The starting design was a 71-residue minibinder that laid two helices against a mostly helical face of its target, an acyl carrier protein from Ancylobacter. Every structure and binding effect described here was computed, and none was measured.

The target sequence: MQTSLDSERVLRWIVIYLAVISGEDSETIDLDSHLSHFDIDSVDAVEMALQFETTFNRPIGAEFFLVSELTIRELAGRIVANAAGHHV

The starting binder: PSPFEIELERLRRALEFLVRRLLRRGVSDEEIRRRIMLWARNEAEDAESPEDAEAMLDLAEEVIAEVYRQA

On the binder's first helix, Arg10 hydrogen-bonded to target Asn57, Ala14 and Leu18 met target Gln51, and Arg21 and Arg25 paired with an acidic patch formed by target Asp44 and Glu47. On the second helix, Arg35 hydrogen-bonded to the backbone of target Val20, while Trp39 covered target Trp13, Ile16, Tyr17 and Val20. Further along, binder Glu45 and Asp46 formed salt bridges with target Arg12 and Arg9.

The Ala14Ser/Arg24His/Arg35Met variant was predicted to reduce affinity sharply. Binder Ala14 had contacted target Gln51 and Thr54, Arg24 had only grazed target Glu47, and Arg35 had rested on target Val20 and Gly23. The variant could not be placed reliably, so its contacts were unknown. Methionine cannot supply arginine's side-chain hydrogen bond, which may have mattered, but the substitutions were not separated.

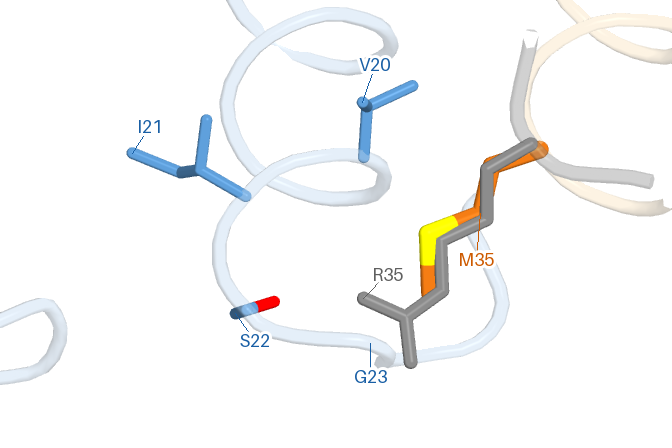
Arg35Met near target Val20 and Gly23, with the old side chain in gray, the new one in orange and target residues in blue. The close-ups each come from a single predicted structure, whose polar contacts are dashed; some don't hold up in repeat predictions, and the text doesn't count them.

With Leu22Ile/Glu45Arg/Asp46Asn, the target was expected to be held more weakly. Binder position 22 skimmed target Val20 either way. Arg45, however, put a positive charge beside target Arg12, where there had been a salt bridge, and neutral Asn46 scarcely reached target Arg9. Losing the charge match with this basic patch was the likely cost.

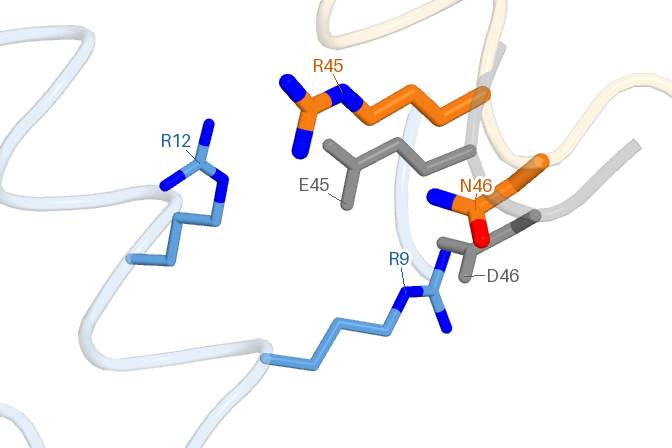
Asp46Asn and Glu45Arg beside target Arg9 and Arg12.

Leu38Lys/Asp46Pro was tried, and modelled binding dropped steeply. Binder Leu38 had lain against target Ile16, whereas the lysine paired with target Asp25 in a shifted pose. Pro46 gave up the salt bridge to target Arg9. Proline also lacks the backbone hydrogen that a helix relies on, so it may have disturbed the second helix.

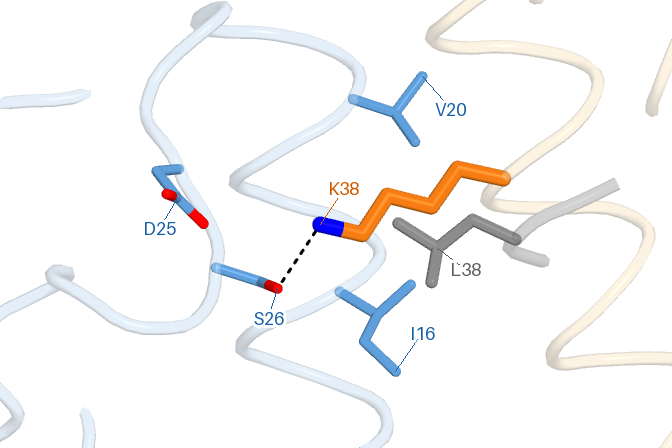
Leu38Lys with target Ile16, Val20 and Asp25.

Arg35Gln/Asn42Trp was computed to be a strongly affinity-reducing change. It removed the arginine that bonded to target Val20, along with an asparagine that bonded to target Arg12 and touched Ile16. No dependable arrangement of the complex emerged, so contacts could not show which substitution did the harm.

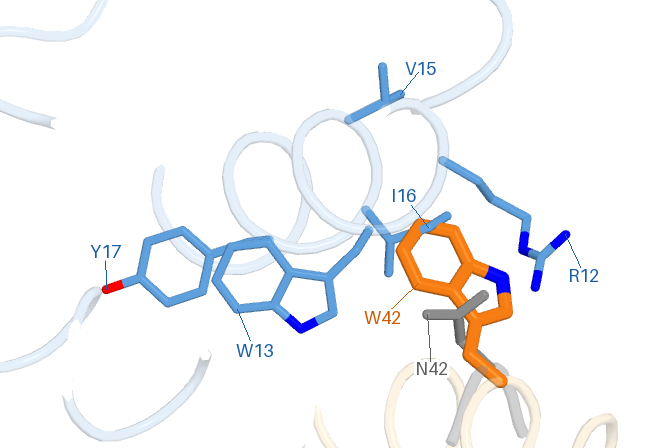
Asn42Trp, laid onto the earlier design's pose, among target Arg12, Trp13 and Ile16.

Had Leu11Trp/Arg35Glu been adopted, the predicted hold on the target would have been far weaker. Binder position 11 stayed at the fringe, near target Thr54, despite its larger side chain. Glu35 lost the bond to target Val20 and only brushed the neighbouring loop, and the binder moved. A carboxylate cannot donate a hydrogen bond to a backbone carbonyl, and target Glu24 and Asp25 may also have repelled it.

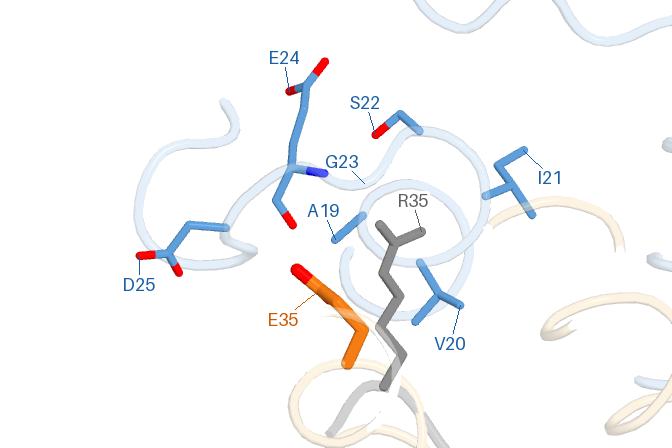
Arg35Glu beside target Val20, Gly23, Glu24 and Asp25.

Next came Leu18Pro/Glu45Asp/Asp46Glu, and binding fell a long way, according to the model. Pro18 kept little of leucine's contact with target Gln51 and plausibly distorted the first helix. The shorter Asp45 let go of target Arg12, while Glu46 switched to it from target Arg9. The binder settled differently, and its Arg10, Arg21 and Arg25 lost hydrogen bonds.

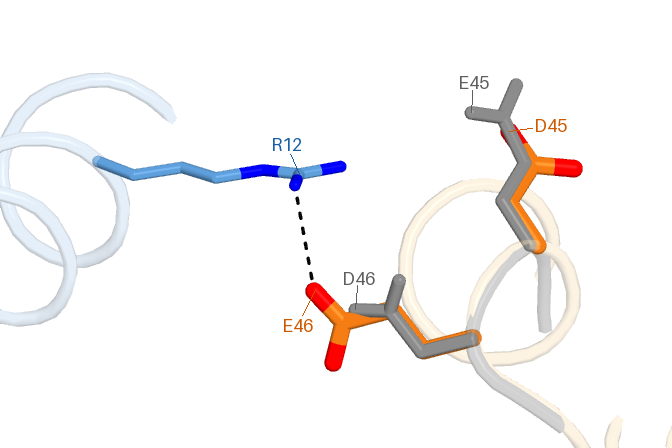
Asp46Glu and Glu45Asp near target Arg12, with the old binder laid onto the new pose.

The Asn42Phe variant was predicted to enhance affinity. Binder Asn42 had bonded to target Arg12 and touched Ile16. The phenylalanine nestled among target Arg9, Arg12, Trp13 and Ile16, with a backbone hydrogen bond to Arg9. Its ring probably suited the nonpolar surface made by the tryptophan, the isoleucine and the arginines' hydrocarbon stems. Binder Glu45 also gained a salt bridge to target Arg9. This lone substitution was kept, giving a new best design so far.

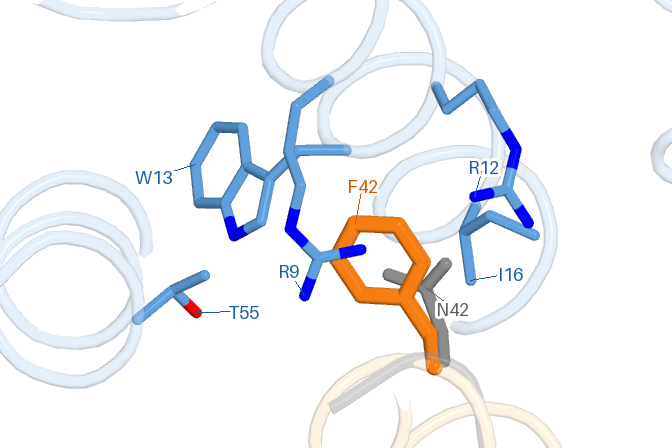
Asn42Phe among target Arg9, Arg12, Trp13 and Ile16.

With Arg21Leu/Asp46Asn added to that design, the target was expected to be held about equally tightly. Binder Leu21 still leaned on target Ile21 and Glu47, but without arginine's salt bridges or its bond to target Tyr17. Asn46 likewise stayed against target Arg9 without pairing charges. These salt bridges appeared dispensable here, perhaps because the packing survived and binder Leu22 gained contact with target Val20. The variant was not kept.

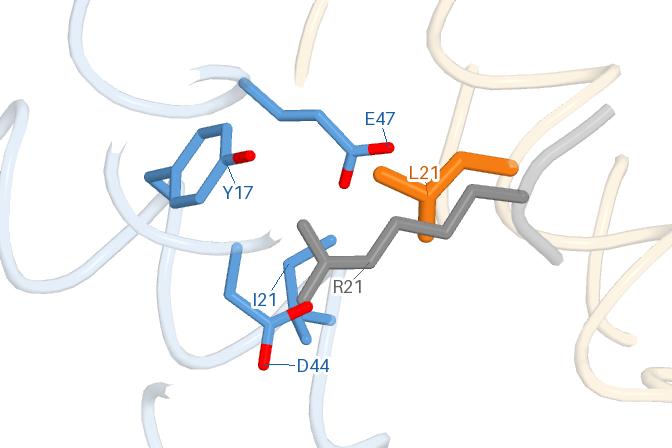
Arg21Leu with target Tyr17, Ile21, Asp44 and Glu47.

Phe42Gly/Glu43Gln/Glu45Leu was tried, and computed binding dropped. Glycine vacated the site that the binder's ring had filled, Gln43 lost the hydrogen bond to target Thr55, and Leu45 replaced salt bridges with simple packing against target Arg12. Given what phenylalanine had achieved alone, its removal probably contributed.

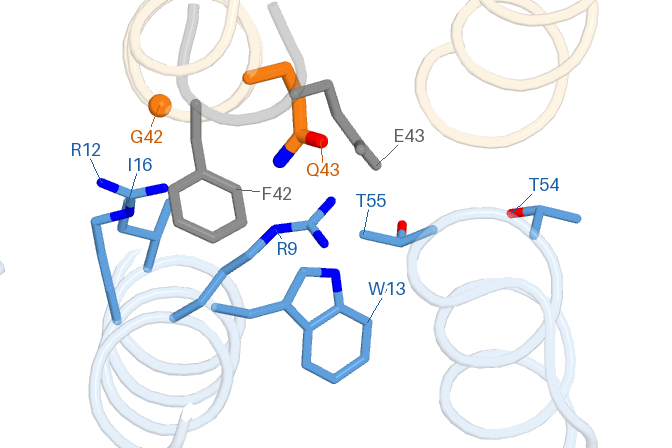
Phe42Gly and Glu43Gln near target Arg12, Trp13, Ile16 and Thr55.

Arg35Gln on its own greatly reduced predicted affinity. The shorter, neutral side chain left target Val20 and Gly23 and bonded to the backbone of target Glu24 instead, and the binder slid into another pose. This isolated the importance of binder Arg35, and suggested that its reach and hydrogen bonding helped seat the binder where the target's helix ends.

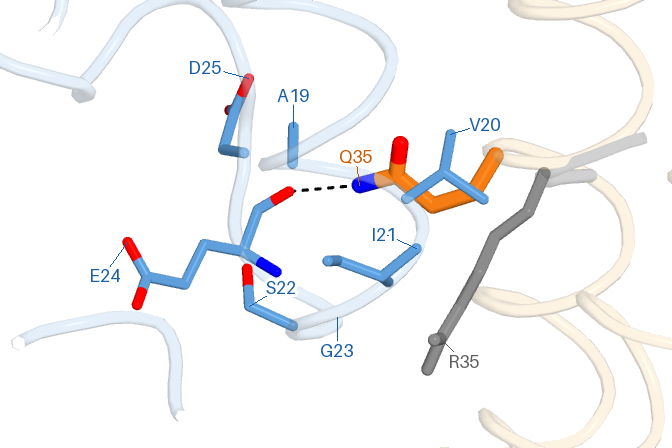
Arg35Gln beside target Val20, Gly23 and Glu24.

Had Arg24Asp/Glu43Asn/Glu45Asp been adopted, the modelled grip would have stayed about the same. In the best design so far, binder Arg24 paired with target Glu47, and Glu45 with target Arg9 and Arg12. Neither aspartate kept a lasting contact, and Asn43 hardly reached target Thr55. New interactions, including a salt bridge from binder Arg21 to target Asp41, may have compensated. These substitutions were left behind.

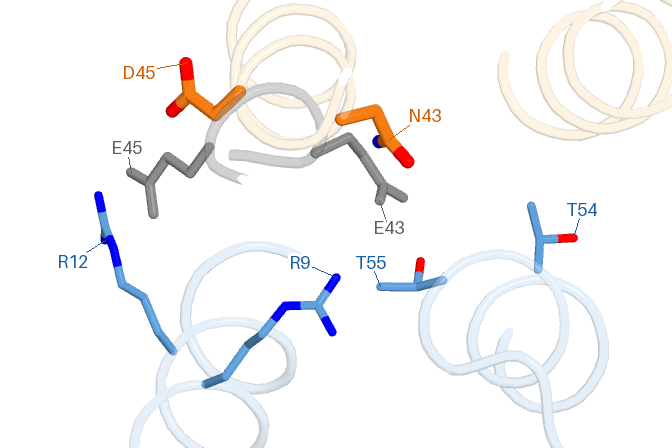
Glu43Asn and Glu45Asp with target Arg9, Arg12 and Thr55.

Arg21Ala/Trp39Val followed, and binding fell sharply in the model. Binder Ala21 retained only a faint contact with target Glu47. Val39 just grazed target Val20, where tryptophan had also spread over Trp13, Ile16 and Tyr17. Since leucine had been tolerated at binder position 21, lost packing at one or both sites seemed a likelier cause than lost charge.

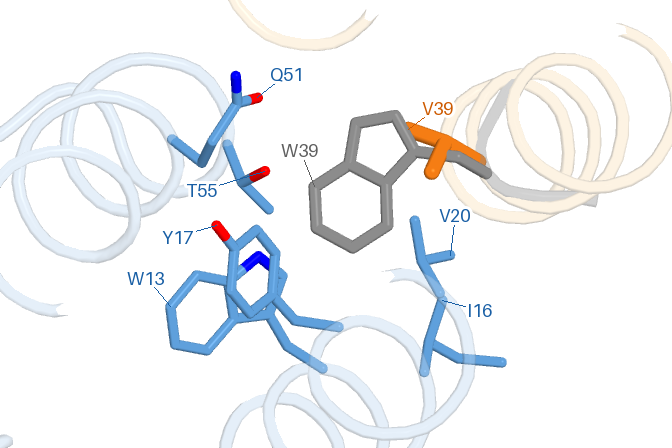
Trp39Val facing target Trp13, Ile16, Tyr17 and Val20.

Trp39Tyr/Glu43Gln was computed to be an affinity-enhancing change. Binder Tyr39 covered less surface than tryptophan, but stayed against target Tyr17 and hydrogen-bonded to target Trp13 and Gln51. A ring tipped with a hydroxyl may have fitted this partly polar site better, though it was not tested alone. Gln43 preserved the hydrogen bond to target Thr55, which it had not done in the variant containing Gly42. Both substitutions joined Phe42 in the best design so far.

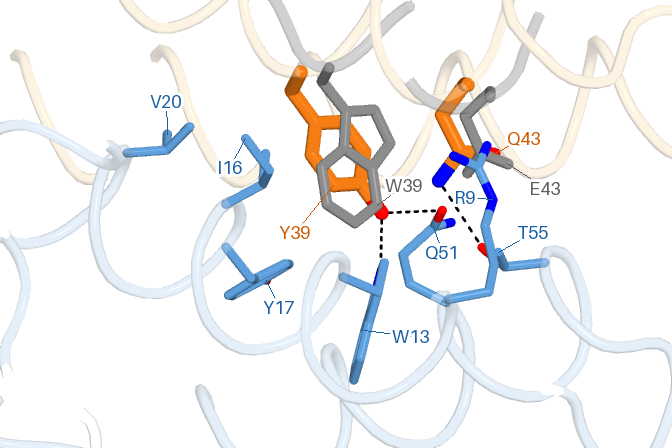
Trp39Tyr and Glu43Gln with target Trp13, Tyr17, Gln51 and Thr55.

With Arg10Gly/Phe17Tyr/Arg33His, the target was predicted to be held more tightly. Binder Phe17 had lain across target Val43, Asp44 and Glu47. The tyrosine kept most of that packing and added hydrogen bonds to both the side chain and backbone of Asp44. Gly10 gave up arginine's hold on target Gln51 and Thr54, and binder position 33 had no stable contact before or after. The new hydroxyl was thus the most plausible source of the gain, although no variant isolated it. All three substitutions were carried forward.

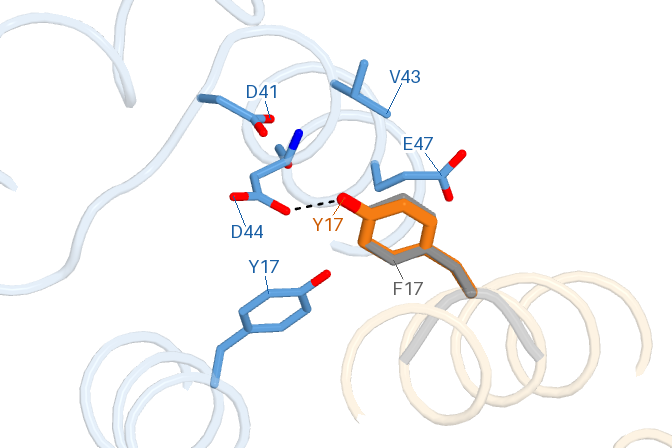
Phe17Tyr beside target Val43, Asp44 and Glu47.

Gly10Ser was tried, and modelled binding held roughly steady. The binder's serine touched and hydrogen-bonded to target Thr54, which glycine had scarcely reached. A bond at the rim of an interface may do little more than replace one to water, which could explain the result. Glycine stayed.

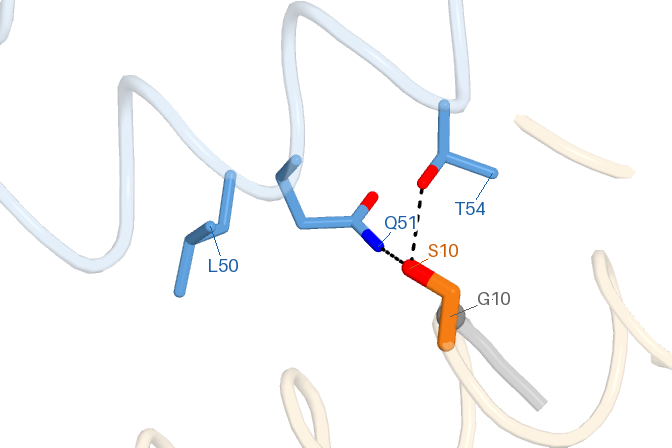
Gly10Ser near target Leu50, Gln51 and Thr54.

The Glu7Leu/Arg35Leu/Tyr39Arg variant was predicted to reduce affinity. Binder Leu7 gained contact with target Thr54, and Leu35 stayed against target Val20 and Gly23 but lacked the backbone hydrogen bond. Arg39 turned from target Trp13 and Gln51 toward Ile16 and Thr55. The new contacts apparently did not repay what was lost at binder positions 35 and 39, though their shares could not be separated.

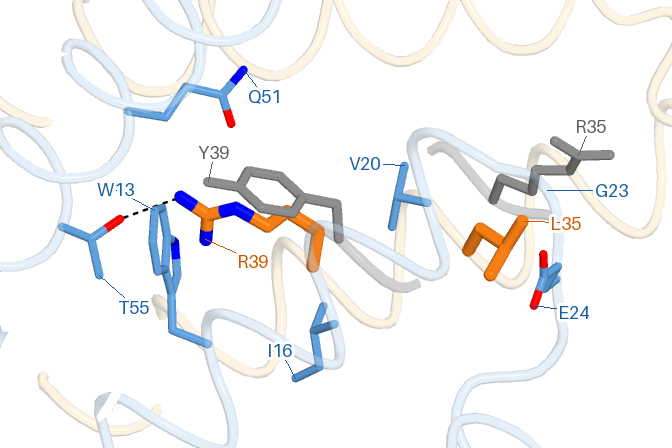
Tyr39Arg and Arg35Leu among target Trp13, Ile16, Val20, Gly23, Gln51 and Thr55.

The best design overall was therefore Arg10Gly/Phe17Tyr/Arg33His/Trp39Tyr/Asn42Phe/Glu43Gln. It was predicted to bind far better than the starting design, and its interface was modelled with confidence.

Its sequence: PSPFEIELEGLRRALEYLVRRLLRRGVSDEEIHRRIMLYARFQAEDAESPEDAEAMLDLAEEVIAEVYRQA

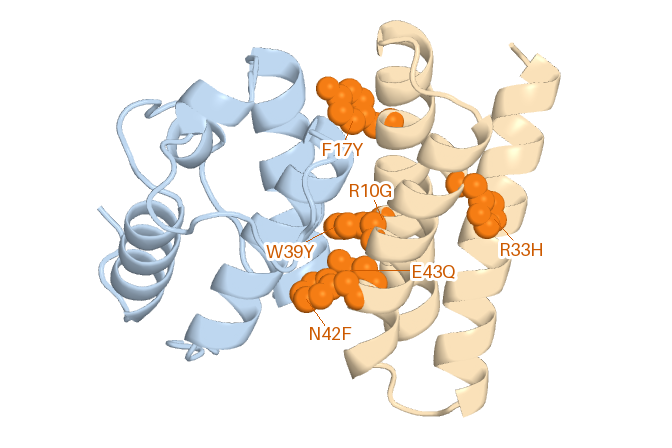
The whole final complex, with the target in pale blue, the binder in pale orange and the side chains that differ from the start as orange spheres.

What the predictions favored against this target was aromatic packing combined with well-placed hydrogen bonds. The clearest evidence was for phenylalanine at binder position 42, against target Arg12, Trp13 and Ile16, and for arginine at binder position 35, reaching the backbone of target Val20. With less certainty, because they arrived alongside other substitutions, the predictions favored tyrosine at binder position 39, bonding to target Trp13 and Gln51, and at position 17, bonding to target Asp44.

Around these, binder Leu18 and Leu38 supplied nonpolar packing, Gln43 bonded to target Thr55, and Glu45 and Asp46 faced the target's arginines. Binder position 21 seemed to need bulk more than charge, and several salt bridges could be given up at little predicted cost. The modelling argued most firmly against replacing binder Arg35. Through combined substitutions, it also argued against stripping the rings from binder positions 39 and 42, setting a positive charge opposite target Arg12, and putting proline into either binding helix.